Target: bacterial 4-oxalocrotonate tautomerase

Target sequence: MPFVTLTVRKPKTAEFKDKVFAAVHAALVATGVPDTDRFQRVLELDAADFRYDSHYPDVTTTRTDDFVLIEIVWSVGRSVKVKKKLLAELMDHLRASGFDPENVMVVFKETNWENWSFAGGRILHT

Starting minibinder sequence: SLSEKEKEEILYELIDDFRQFVKKEFGIKWSYDEAQFKAFGYLYKKGGFDFSKRSKRFAKRAAKKLSDEEFELVDRLMSAFFEYQRRNR

The predicted pose of the binder on its target:
Amino acid sequence: MPFVTLTVRKPKTAEFKDKVFAAVHAALVATGVPDTDRFQRVLELDAADFRYDSHYPDVTTTRTDDFVLIEIVWSVGRSVKVKKKLLAELMDHLRASGFDPENVMVVFKETNWENWSFAGGRILHT
Amino acid sequence: SLSEKEKEEILYELIDDFRQFVKKEFGIKWSYDEAQFKAFGYLYKKGGFDFSKRSKRFAKRAAKKLSDEEFELVDRLMSAFFEYQRRNR
């Protein structure tokens, strides 16, 4: 069910993008998403069209051109505890792939269960 | 009395704890969404649970789709889970 969007400044290699996609999916699977539930996209923007603060609110390094915004759209029903577990898993996978966790921003976007239609105008009930 | 947010956080933690208990003790590997659907449906049909307003809407829908056989299975598993929690408090 989760729908993942990555936003990055171009250029990025396929390897860079694939590593972030894999890390997010692995973290989702670790917190109870089936391995087959994979909906992901990446938006690559010119630097002038993707702006972010270097330090807000507590970044001890400096955000670089390798900054990644990760938006995860999913249903309501996950506690703060589960969200913290997902973030911890995600940061572990990103570190293992050579990413600086301070360069990664995550926003959860929750919606009610009836707000999903995957095909044919049919509302999801799972 | 609990706020709507507090009711939701308590329920969501209970569902994840239940999912992990069922996996560990009975080898039943529900996804998060499956556990959520079954637990909400069960708690609504059983009655007496203090849902938030939006959780109640989902729980009512889940309850309509929960078969009698699924209800009886979840009842047994949830009873075992509550007993486990009581012993480990």

All structures and outcomes here were computed, and real binding may differ from these predictions.

## Design 1

Judged against the starting design, aspartate in place of Glu9 was predicted to diminish binding greatly. Glu9, in the binder's first helix, had rested against the target's Ser79 and hydrogen-bonded to its Val80 backbone. The variant had no reliable placement, perhaps because aspartate keeps the charge but lacks the reach.

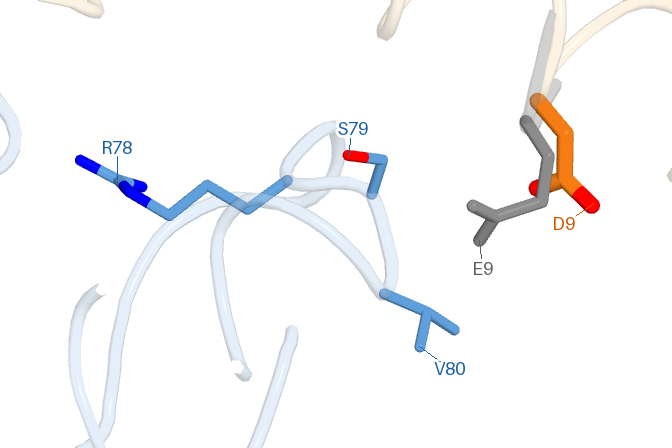
Aspartate (new, orange) in place of Glu9 (old, gray), with the target's Arg78, Ser79 and Val80 in blue. Dashes in these pictures mark polar contacts in a single prediction; the discussion ignores those that don't recur across predictions.

## Design 2

Once threonine was introduced in place of Ser31, predicted binding became neither tighter nor weaker. This binder loop position still touched the target's Pro34, though the binder's Phe37 lost contact with the target's His125. Serine stayed.

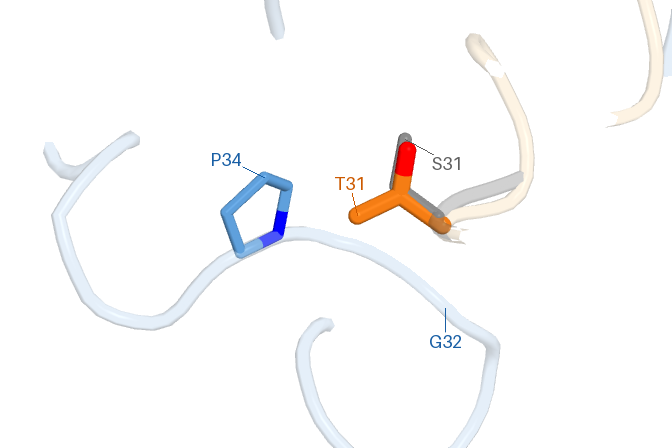
Threonine in place of Ser31, with the target's Gly32 and Pro34.

## Design 3

The variant with tyrosine in place of Glu9, modelled with the target, was seemingly a far weaker binder. Its position was again uncertain. A neutral ring probably could not reproduce glutamate's bond to the target's Val80 backbone.

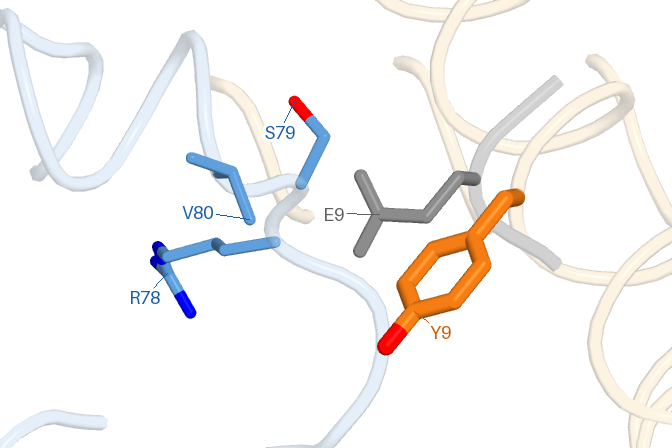
Tyrosine in place of Glu9, with the target's Arg78, Ser79 and Val80.

## Design 4

Judged against the starting design, methionine in place of Arg61 conferred improved predicted binding. In the binder's third helix, arginine had only grazed the target's Trp113 and Glu114, whereas methionine settled against its His125. A flexible, nonpolar chain may suit that ring better. The change was kept.

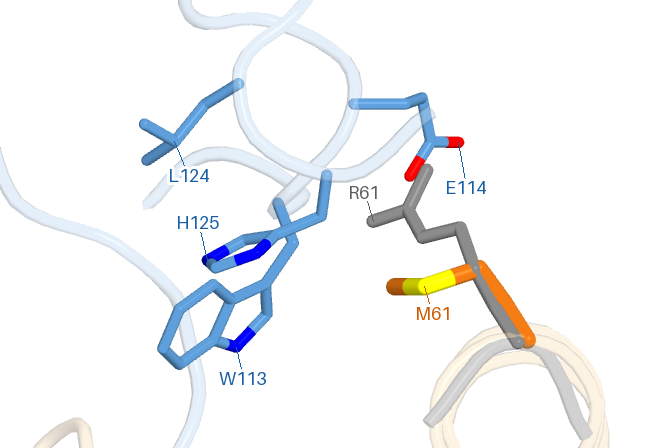
Methionine in place of Arg61, with the target's Trp113, Glu114 and His125.

## Design 5

With glutamine in place of Phe58, the binder became tighter in the prediction, and this change joined Met61. Glutamine preserved the third helix's contact with the target's Trp113, which the binder's Ala62 now touched too. Removing the bulky ring may have allowed a closer fit.

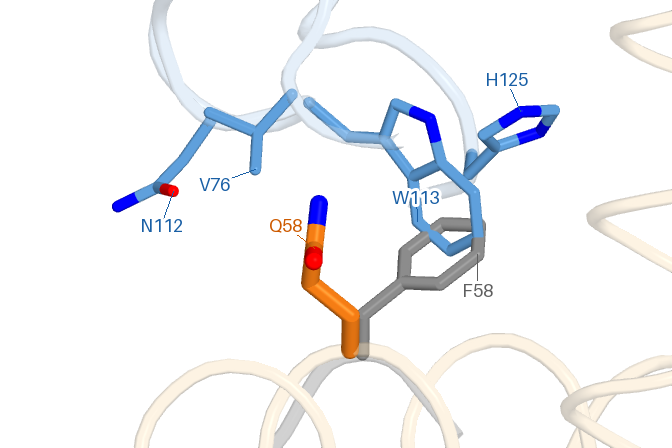
Glutamine in place of Phe58, with the target's Asn112 and Trp113.

## Design 6

Modelled with glutamine in place of Tyr12, the design appeared to bind much more weakly. This first-helix ring had lain along the target's loop from Val76 to Ser79. Without it no dependable complex emerged, suggesting that the loop needs a broad, flat partner.

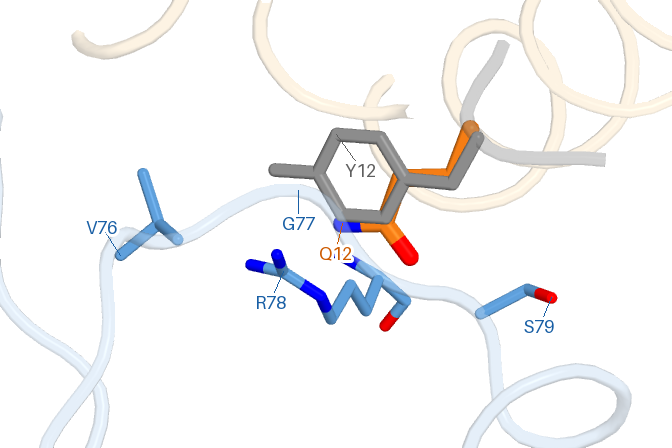
Glutamine in place of Tyr12, with the target's Val76 through Ser79.

## Design 7

Against the best design so far, tyrosine in place of Ser31 sharply diminished predicted binding. The variant could not be placed with confidence. Serine and threonine had both fitted beside the target's Pro34, so the ring was probably too large.

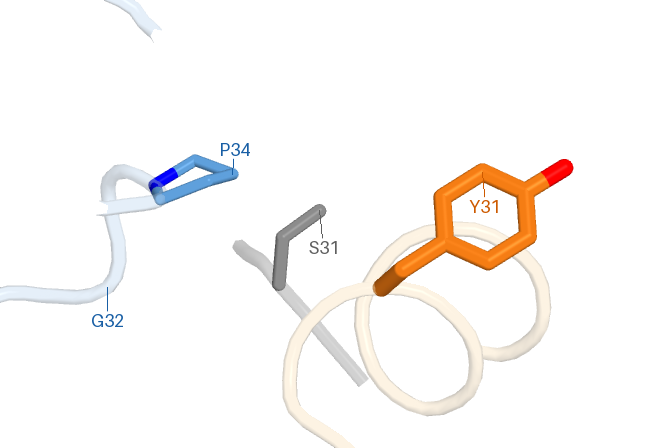
Tyrosine in place of Ser31, laid onto the earlier design's pose, with the target's Gly32 and Pro34.

## Design 8

Once phenylalanine in place of Arg54 and serine in place of Lys65 were introduced, the binder was predicted to be far weaker. Phenylalanine, in the third helix, kept arginine's contact with the target's Val76 and also reached its Asn112. Serine gave up lysine's contacts with the target's His125 and Thr126, including a bond to the Thr126 backbone. Either change could have been responsible.

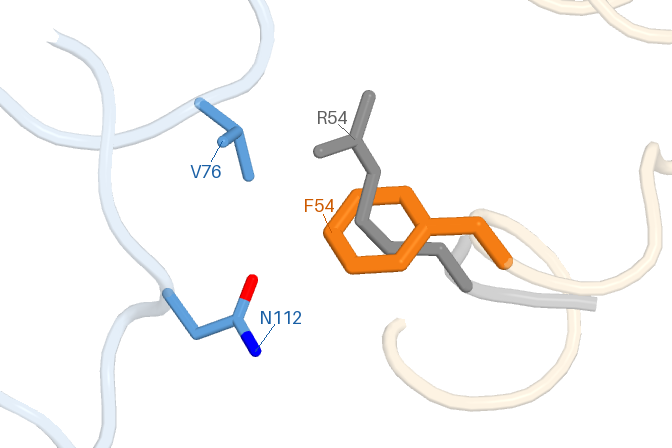
Phenylalanine in place of Arg54, with the target's Val76 and Asn112.

## Design 9

The variant with glutamate in place of Gln36 was, as modelled, a much weaker binder. This second-helix position still touched the target's Trp113 but lost its hydrogen bond to the Val76 backbone, likely because glutamate cannot donate one as an amide can. New bonds from the binder's Arg54 and Gln58 did not compensate.

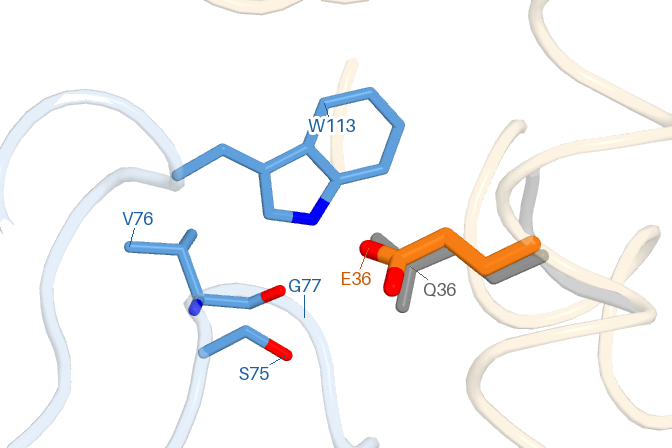
Glutamate in place of Gln36, with the target's Val76 and Trp113.

## Design 10

Compared with the best design so far, tryptophan in place of Arg57 with arginine in place of Lys65 greatly reduced predicted binding. Tryptophan traded a salt bridge to the target's Glu114 for simple contact. Arg65 stayed positive but only brushed the target's His125 and Thr126, losing the backbone bond. The two effects could not be separated.

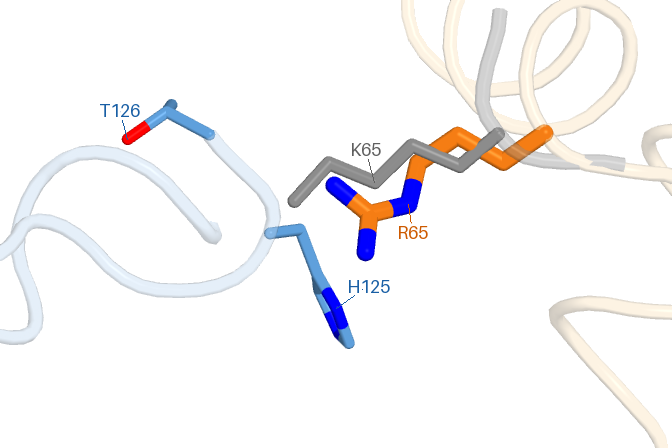
Arginine in place of Lys65, with the target's His125 and Thr126.

## Design 11

Once asparagine stood in place of Arg54, the binder became tighter as computed, and the change was carried forward. Contact with the target's Val76 gave way to a hydrogen bond with its Asn112. The binder's Gln58 also bonded to the target's Trp113 backbone, although Lys65 packed less against the target's Thr126. A compact amide seemed to suit this polar patch.

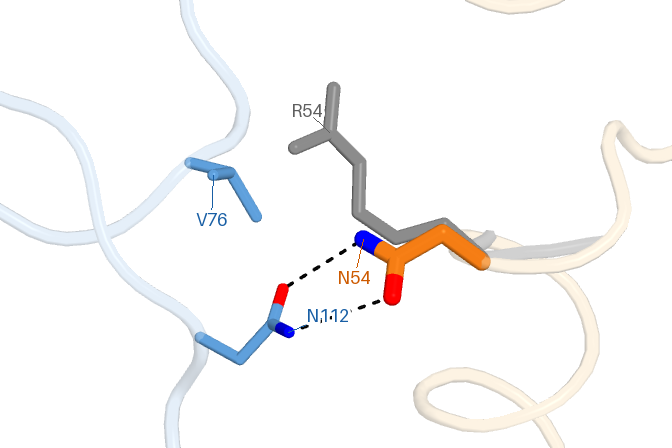
Asparagine in place of Arg54, with the target's Val76 and Asn112.

## Design 12

The variant with isoleucine in place of Tyr32 was seemingly a weaker binder in the model. This second-helix position kept its backbone bond to the target's Gly32 and its contact with Arg78, but neither touched nor bonded to Gly77, presumably for want of tyrosine's length and hydroxyl. The binder's Gln36 shifted from the target's Val76 and Trp113 to Gly77.

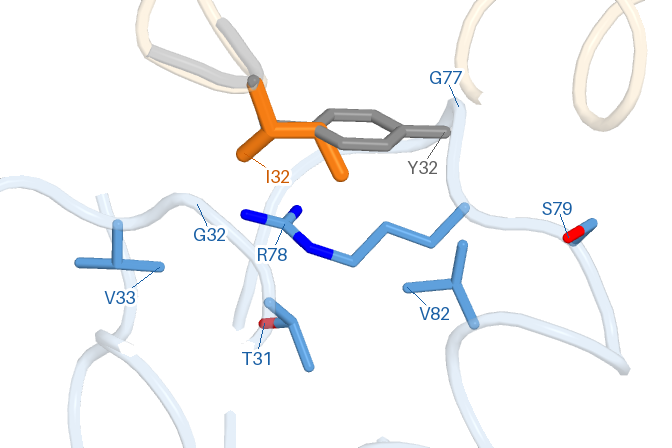
Isoleucine in place of Tyr32, with the target's Gly32, Gly77 and Arg78.

## Design 13

Judged against the best design so far, asparagine in place of the binder's Ser79 conferred no real change in predicted binding. This fourth-helix position made no lasting contact with the target in either form. Serine was retained.

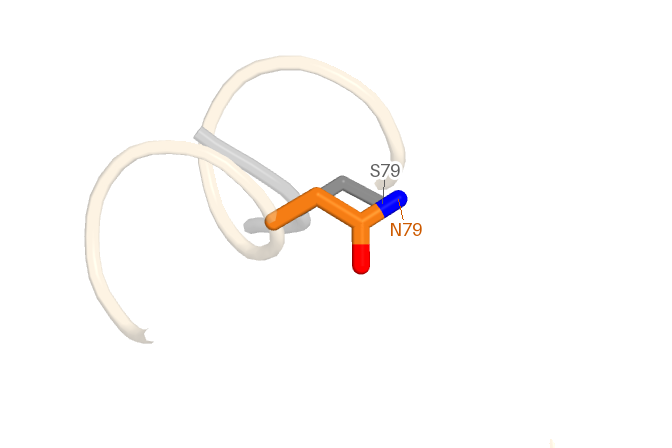
Asparagine in place of the binder's Ser79, with no target residue near enough to draw.

## Design 14

With lysine in place of Asp16, the binder was expected to become far weaker. This first-helix position still touched the target's Val82, but the binder's Asp33 lost its salt bridge to the target's Arg78, and Gln58 lost its backbone bond. The added positive charge may have been repelled by the target's nearby Arg78, Lys81 and Lys85.

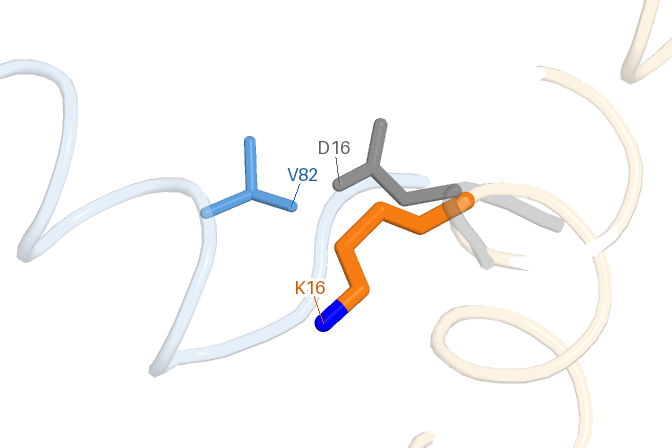
Lysine in place of Asp16, with the target's Val82.

## Design 15

The variant with tryptophan in place of Tyr32 and leucine in place of Arg57 was modelled as a much weaker binder. Tryptophan reached the target's Val82 but lacked tyrosine's bond to the Gly77 backbone, and the neighbouring binder residue Asp33 lost its salt bridge. Leucine made no steady contact where arginine had paired with the target's Glu114. Neither change was tested alone.

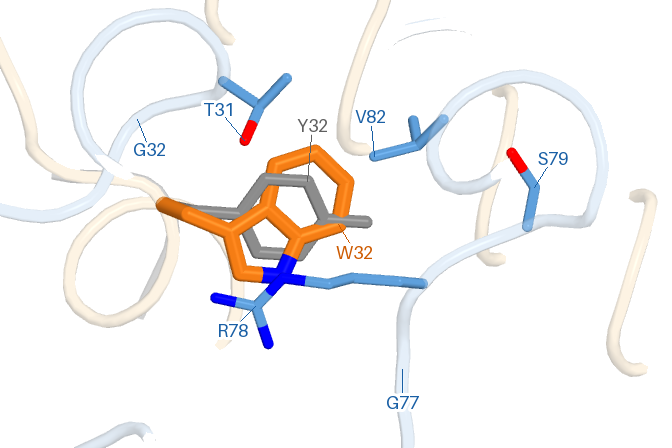
Tryptophan in place of Tyr32, with the target's Gly32, Gly77, Arg78 and Val82.

## Design 16

Relative to the best design so far, tyrosine in place of Asn54 diminished predicted binding. It still hydrogen-bonded to the target's Asn112 and added packing there and on Val76, but the binder's Gln58 lost its bond to the target's Trp113 backbone. The ring may have held the third helix slightly away.

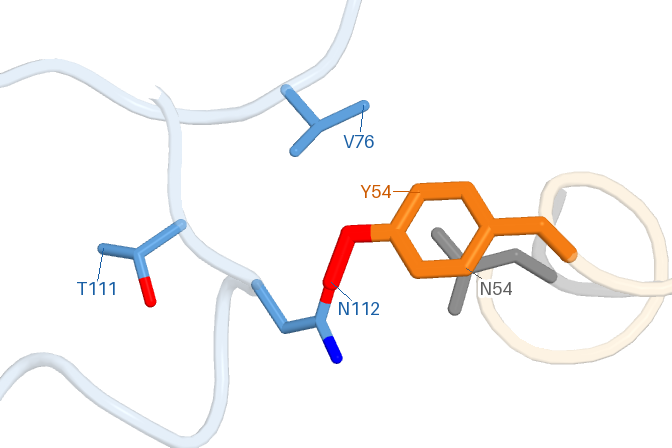
Tyrosine in place of Asn54, with the target's Val76 and Asn112.

## Design 17

Once phenylalanine in place of Tyr12 and glutamine in place of Arg57 were introduced, the binder became tighter in the prediction, and both were kept. Phenylalanine covered the target's Val76 through Ser79 without needing a hydroxyl. Gln57 made no steady contact, but the binder's Gln58 now hydrogen-bonded to the target's Glu114, arginine's former partner. The binder's Asp33 and Lys65 also gained packing on the target's Met1 and Thr126, respectively. The gain could not be assigned to one change.

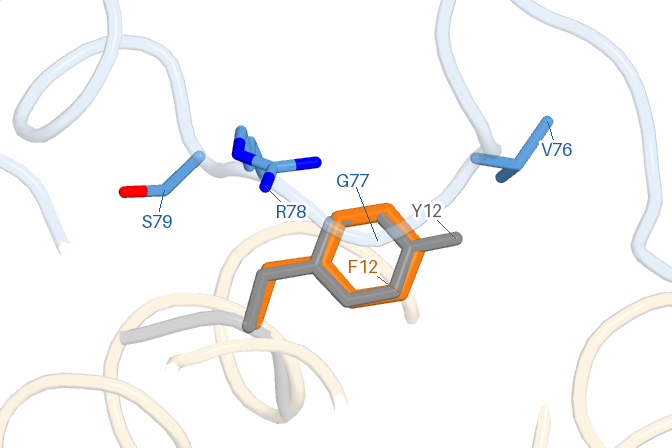
Phenylalanine in place of Tyr12, with the target's Val76 through Ser79.

## Design 18

The variant with isoleucine in place of Tyr32, modelled on this updated background, was seemingly a weaker binder. Isoleucine now touched the target's Val82 but again lost Gly77, and the binder's Gln36 again left the target's Val76 and Trp113. The repeat suggested that tyrosine also helps position Gln36.

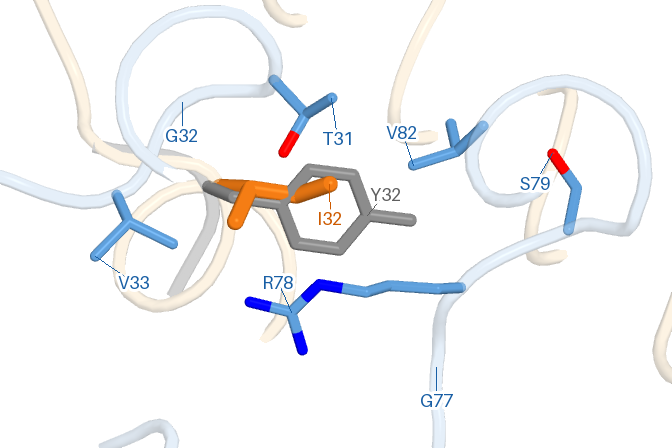
Isoleucine in place of Tyr32, with the target's Gly32, Gly77, Arg78 and Val82.

## What the predictions favored

Design 17 was the best overall, carrying Phe12, Asn54, Gln57, Gln58 and Met61. Its interface was modelled with confidence, and it was predicted to bind far better than the starting design.

Final sequence: SLSEKEKEEILFELIDDFRQFVKKEFGIKWSYDEAQFKAFGYLYKKGGFDFSKNSKQQAKMAAKKLSDEEFELVDRLMSAFFEYQRRNR

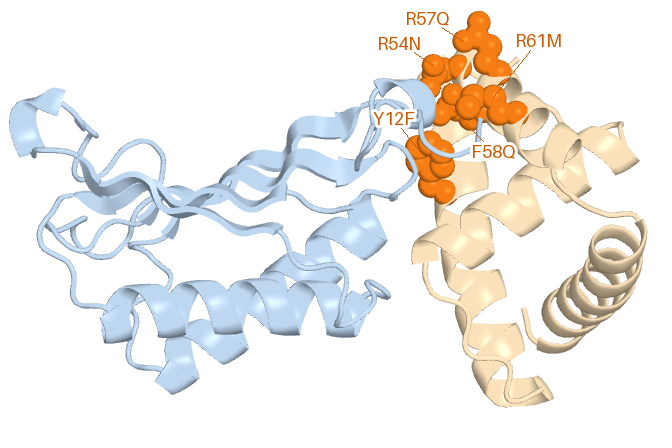
The final complex, with the target pale blue, the binder pale orange and the changed side chains as orange spheres.

Around the target's Val76 to Val82, the predictions favored a binder with glutamate at 9, an aromatic ring at 12, aspartate at 16, tyrosine at 32 and glutamine at 36. Glu9, Tyr32 and Gln36 each bonded to the target's backbone, while Asp33 paired with its Arg78. Beside the target's Pro34, position 31 suited a small side chain.

Around the target's Asn112 to Glu114, they favored amides at binder positions 54 and 58. Met61 packed against the target's Trp113, His125 and Thr126, and Phe37 and Phe40 also covered this patch. Lysine at 65 appeared worth keeping, though it was never changed alone, whereas the salt bridge from 57 was dispensable.

The predictions argued against shortening Glu9, placing rings at 9, 31 or 54, removing the rings at 12 or 32, and adding positive charge at 16 or negative charge at 36. Extra packing generally did not make up for a lost hydrogen bond to the target's backbone.